An aspartate on a loop, side by side with a glutamate, is the most distinctive residue of this site. The pair forms an acidic patch near a helix bearing both hydrophobic and acidic side chains. The target is a PARP-type domain-containing protein from Eubacteriales, possibly just one domain of it, and the binder is an antibody Fv.

Target sequence: MQDCRKCGLAVSDAAEPQQIRCYASGRLIPPADQLHRWQCLYYMEPVVEDGNVLTAEQLYLIKQAELDAQK

Starting binder: VH: EVKLVESGGGLVQPGGSLKLSCAASGITFSKRWMSWVRQTPEKRLEWVAYISDDGSSTYYPDTVKGRFTISRDNAKNSLYLQMSSLRSEDTAMYYCARVYYITSVIIGMSVWGAGTTVTVSS VL: DIQMTQSPSSLSASLGGKVTITCKASQDVSYQFAWYQHKPGKGPRLLIQYLLGSSPDIPSRFTGSGSGRDYSFSISNLEPEDIAIYYCLQTRSGATFGGGTQLEIK

All structures and outcomes here are a model's predictions, plausible but untested by experiment. H: and L: mark the binder's heavy and light chains, each numbered sequentially, and target residues have no prefix. The acidic pair is E49 and D50, and the helical face spans Q58 to A69. Each mutant is compared with the baseline, the best design so far.

## Mutant 1: L:R92L

L:R92, in CDR-L3, hydrogen-bonds to the backbone of A65 and D68 and lies against D68 and A69. Leucine here is predicted to be harmful, and the model finds no reliable pose. A hydrocarbon side chain cannot donate those hydrogen bonds, which may explain the loss.

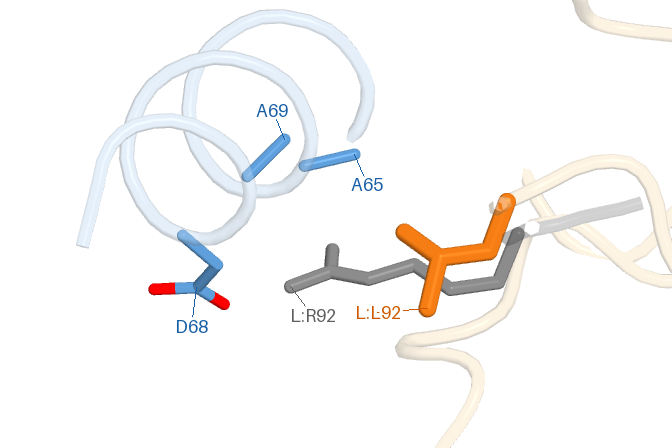
L:R92L beside A65, D68 and A69, with the old side chain gray, the new one orange and target residues blue. Dashes in these pictures mark polar contacts in a single prediction; only those that persist from model to model count as bonds in the text.

## Mutant 2: H:S104D + H:V105F

In CDR-H3, H:S104 hydrogen-bonds to E66, while H:V105 rests on I62, A65 and E66. Predicted binding is weaker, with no dependable pose. Aspartate may repel E66, or phenylalanine may crowd the helix; this mutant cannot separate the two.

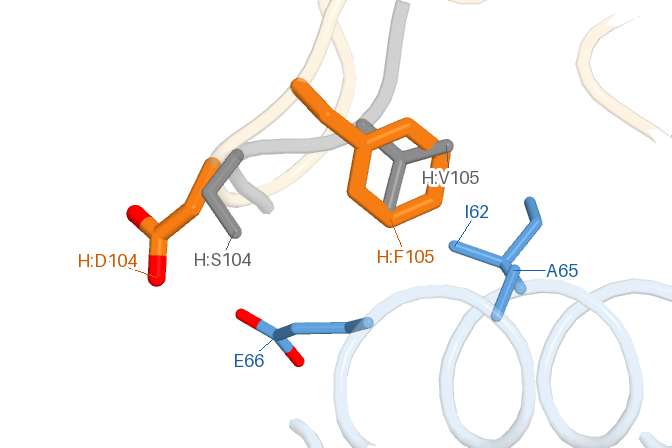
H:S104D + H:V105F with I62, A65 and E66.

## Mutant 3: H:R98H + L:Q32V

H:R98 forms a salt bridge with D50, and L:Q32 touches A65. The mutant ranks lower, and its placement is uncertain. Histidine, shorter and mostly neutral, probably cannot keep the bridge, though the valine may share the blame.

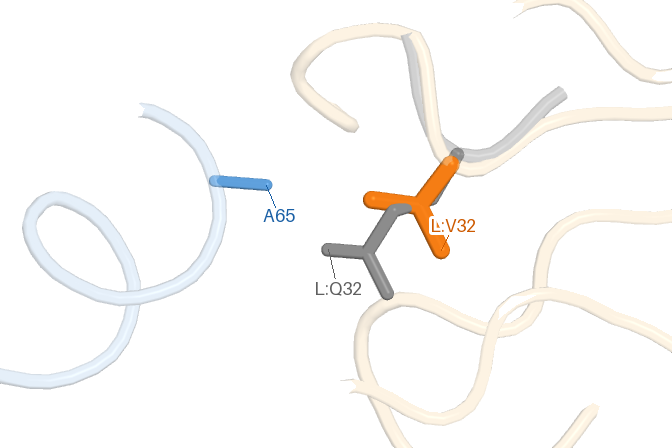
L:Q32V next to A65.

## Mutant 4: L:S30K

L:S30, in CDR-L1, contacts A65 and hydrogen-bonds to D68. Lysine is predicted to be harmless, and the baseline stays. It touches both residues and forms a salt bridge with D68. L:R92 trades its hydrogen bond to the D68 backbone for a salt bridge, and L:Q32 leaves A65, so gains and losses may cancel.

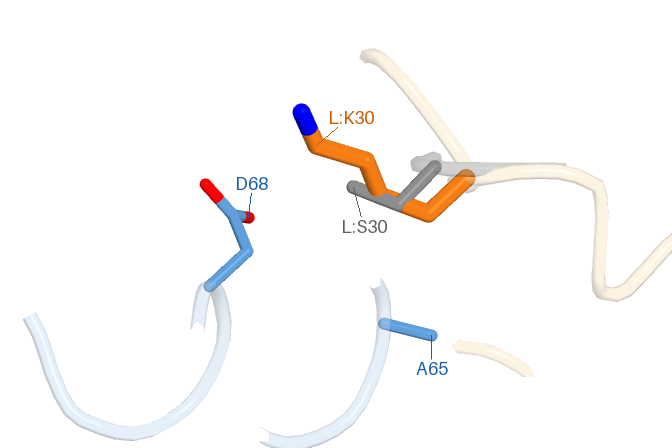
L:S30K with A65 and D68.

## Mutant 5: L:Q32Y

Tyrosine replaces the glutamine that sits against A65. The predicted effect is negative, and no convincing pose emerges. An aromatic ring may be too bulky this close to the helix.

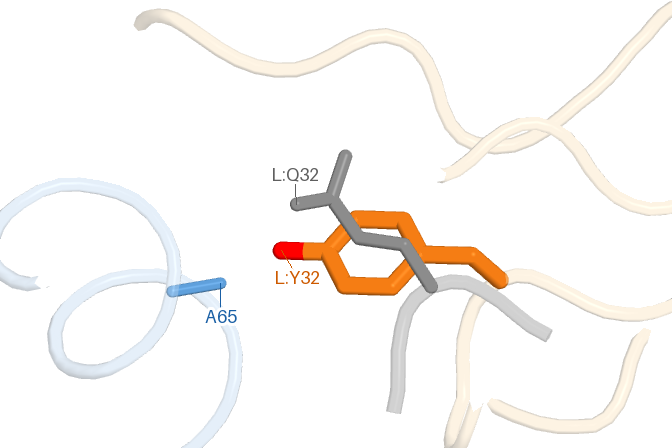
L:Q32Y next to A65.

## Mutant 6: L:R92W

Tryptophan replaces the arginine that bonds to the backbone of A65 and D68. This mutant ranks lower and cannot be placed with confidence. As with leucine, a hydrophobic side chain seems a poor substitute for a flexible, charged hydrogen-bond donor.

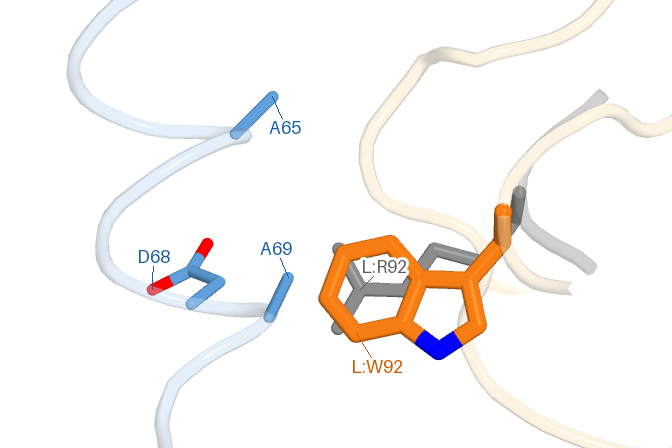
L:R92W with A65, D68 and A69.

## Mutant 7: H:Y100R + H:T103A

H:Y100 lies against E49 and hydrogen-bonds to D50, while H:T103 hydrogen-bonds to E66. Predicted binding is stronger, and this mutant becomes the baseline. H:R100 forms salt bridges with E49 and D50, and H:A103 touches M44, although both H:A103 and H:S104 now lack hydrogen bonds to E66. Charge pairing is a plausible reason for the gain, but neither substitution is tested alone.

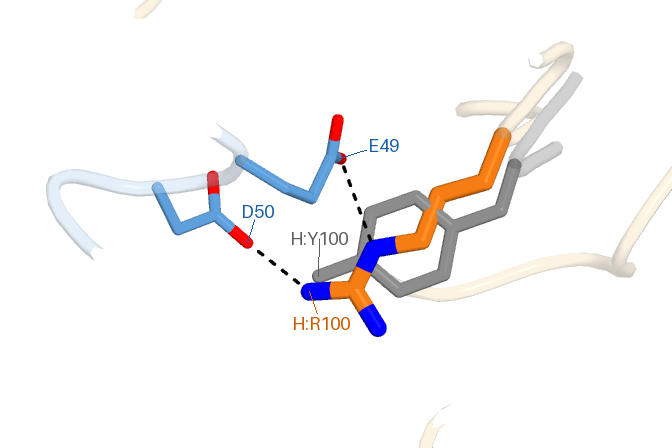
H:Y100R facing E49 and D50.

## Mutant 8: H:R32P + H:R100K

H:R32, in CDR-H1, and H:R100 both form salt bridges with E49 and D50. The predicted effect is neutral, so the baseline stands. Proline makes no lasting contact, but lysine keeps the bridges, and H:I102 gains contact with E49. With H:R98 also present, the patch may have positive partners to spare.

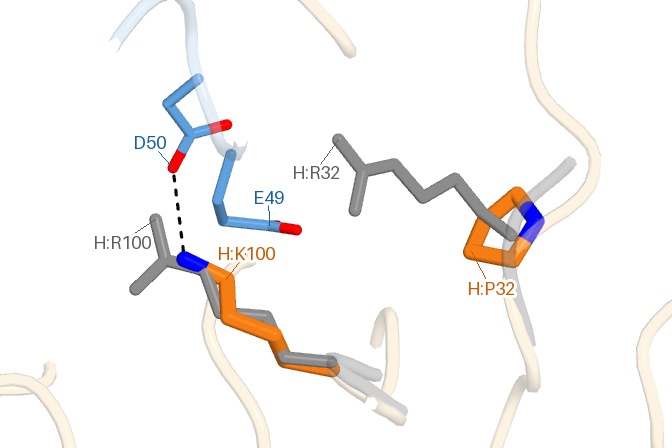
H:R32P + H:R100K with E49 and D50.

## Mutant 9: L:L52K + L:R92P

L:L52, in CDR-L2, touches L54 and makes a backbone hydrogen bond with Q58; L:R92 holds the far end of the helical face. Predicted binding is much weaker, and the pose is unresolved. Lysine puts charge beside a leucine, while proline removes the arginine's bonds and may distort its loop. Either could contribute.

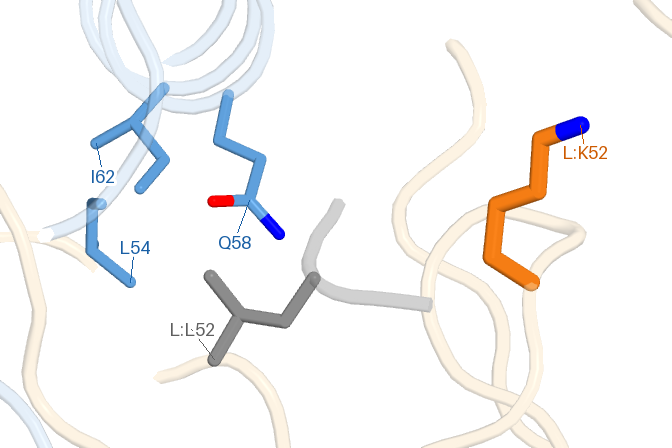
L:L52K laid onto the earlier design's pose, with L54, Q58 and I62.

## Mutant 10: L:L51Q

L:L51 sits on the hydrophobic pair L61 and I62. Glutamine is predicted to be harmful here. It makes no stable contact, and the binder appears to shift: L:P56 meets N52, while the H:R32 bridge to E49, the H:R100 bridge to D50 and the H:V105 contact with I62 disappear. In this background, the leucine may help seat the helix.

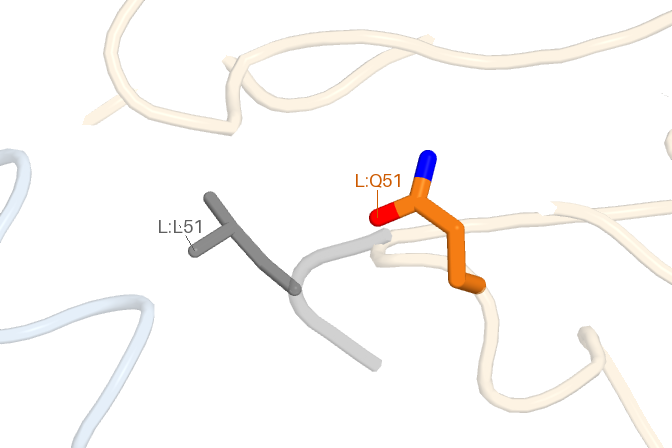
L:L51Q, with the old binder laid onto the new pose and no target residue near enough to draw.

## Mutant 11: H:R98Y + L:L51Y

Tyrosines replace the arginine paired with D50 and the leucine on L61 and I62. The mutant ranks far lower, with no trustworthy pose. Lost charge and added bulk are both possible causes.

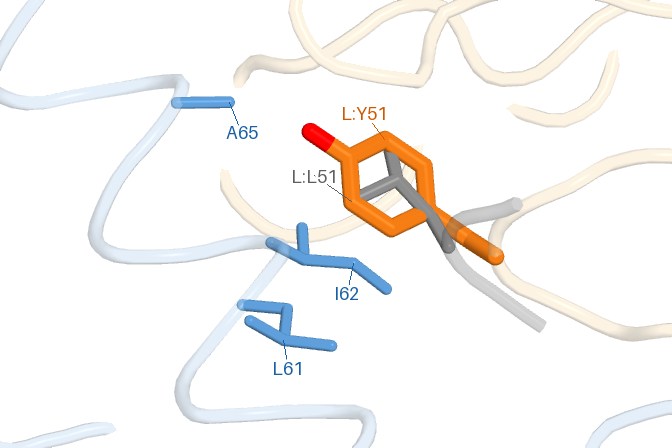
L:L51Y with L61, I62 and A65.

## Mutant 12: H:R100L + H:A103L

H:R100 bridges to E49 and D50, and H:A103 touches M44. The mutant ranks about level and is not kept. H:L100 still lies against E49 but forms no salt bridges; H:R32 also loses its bridge to E49, and H:S104 leaves E66. Meanwhile H:L103 reaches M44 and I62, H:I102 meets L54, and L:L52 packs against Q58. Extra packing may offset the lost charge pairs.

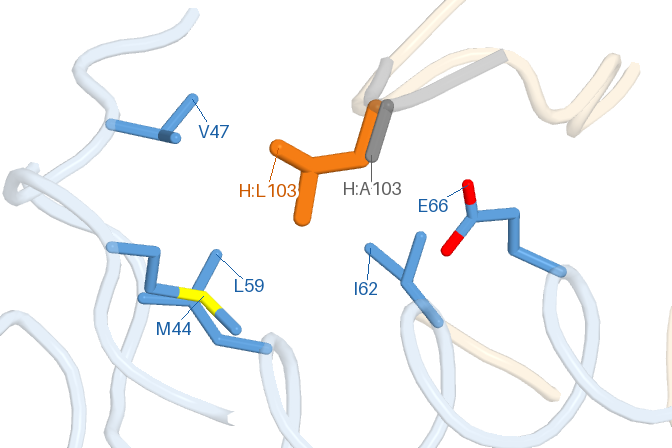
H:A103L among M44, V47, L59, I62 and E66.

## Mutant 13: H:S104T

In the baseline, H:S104 touches E66 without a hydrogen bond. Predicted binding with threonine is essentially unchanged, and serine stays. Threonine restores the hydrogen bond, which apparently adds little, perhaps because water serves E66 equally well.

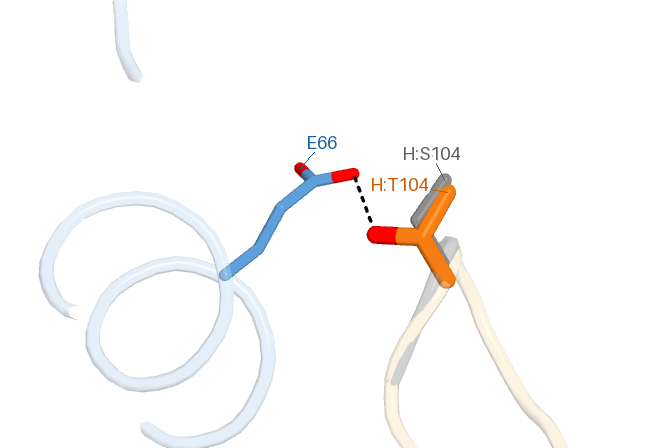
H:S104T beside E66.

## Mutant 14: L:S30M

Methionine replaces the serine that contacts A65 and hydrogen-bonds to D68. The substitution is predicted to be helpful and joins the baseline. L:M30 lies along Q64, A65 and D68, and L:R92 swaps its bond to the D68 backbone for a salt bridge. That swap also accompanies lysine, which brings no gain, so the wider nonpolar packing is the likelier reason.

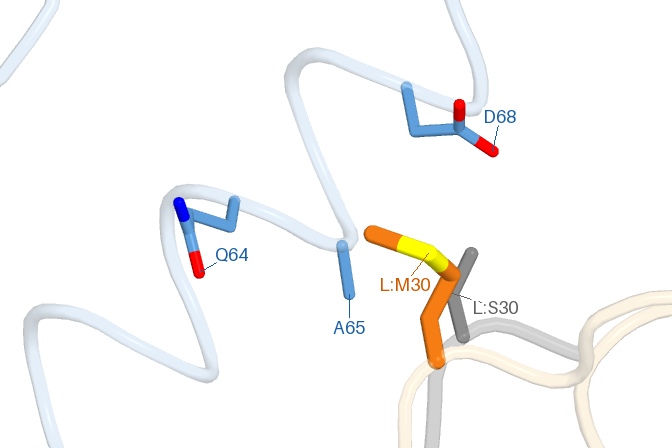
L:S30M along Q64, A65 and D68.

## Mutant 15: L:M30S + L:F33L

L:M30 covers Q64, A65 and D68, whereas L:F33 has no persistent target contact. The predicted effect is negative, so the baseline remains. Serine and L:R92 return to their earlier contacts, L:Q32 touches A65, and L:L33 stays off the target. Losing the methionine's packing could explain the drop, though an indirect effect of L:F33L is possible.

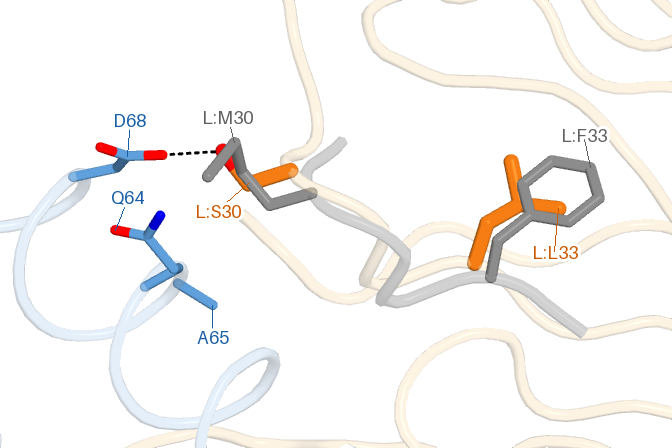
L:M30S + L:F33L with Q64, A65 and D68.

## Mutant 16: L:Y31K + L:L51Q

L:Y31 rests on L61, and L:L51 on L61 and I62. The mutant ranks higher and becomes the baseline. L:K31 keeps the L61 contact, while L:Q51 touches L61 and I62 and hydrogen-bonds to the L61 backbone. L:Q32 meets A65 and L:L52 packs against Q58, although H:A103 leaves M44 and H:S104 leaves E66.

L:L51Q alone ranks lower in mutant 10, so context matters. Removing the tyrosine ring may let glutamine settle, but L:M30 is also new since then, and L:Y31K is never tested alone.

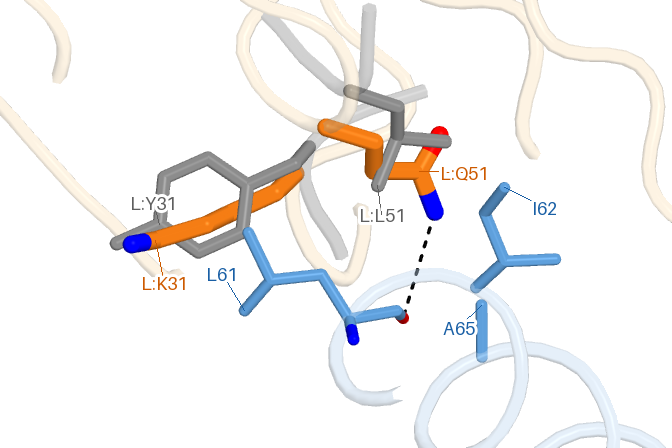
L:Y31K + L:L51Q with L61, I62 and A65.

## The resulting design

The best design overall carries H:Y100R + H:T103A + L:S30M + L:Y31K + L:L51Q. It ranks far higher than the start, and its predicted interface is moderately confident.

Final binder: VH: EVKLVESGGGLVQPGGSLKLSCAASGITFSKRWMSWVRQTPEKRLEWVAYISDDGSSTYYPDTVKGRFTISRDNAKNSLYLQMSSLRSEDTAMYYCARVRYIASVIIGMSVWGAGTTVTVSS VL: DIQMTQSPSSLSASLGGKVTITCKASQDVMKQFAWYQHKPGKGPRLLIQYQLGSSPDIPSRFTGSGSGRDYSFSISNLEPEDIAIYYCLQTRSGATFGGGTQLEIK

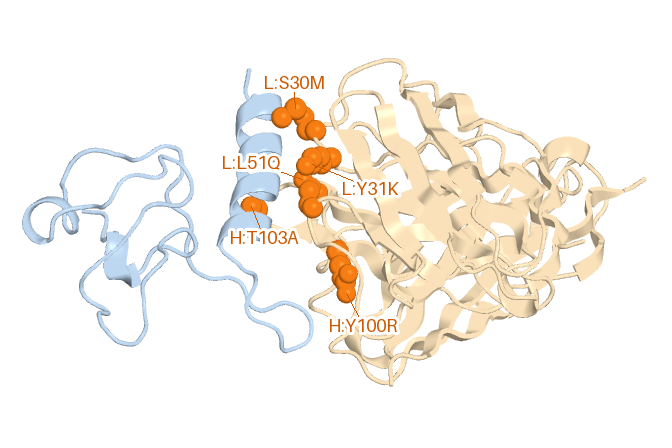
The whole final complex, with the target pale blue, the binder pale orange and side chains that differ from the start as orange spheres.

## What this target wants

At E49 and D50, the predictions favor positive partners, supplied by H:R32, H:R98 and H:R100. Both mutants that replace H:R98 rank lower, though each carries another substitution. H:R32 and H:R100 appear more negotiable when other charges or packing compensate.

Along the helix, they favor aliphatic packing: H:I102, H:V105 and H:I107 around I62, L:L52 near L54 and Q58, and methionine at L:30. Glutamine at L:51 is favored only in the company of L:K31 and L:M30. Near D68 they favor arginine at L:92, which bonds to the A65 backbone and pairs with the acid. Hydrogen bonds to E66 appear optional.

The predictions argue against hydrophobic replacements for L:R92 and against tyrosine at L:32. Less certainly, since the evidence comes from paired substitutions, they disfavor an acid facing E66, aromatic rings at H:105 or L:51, and lysine at L:52.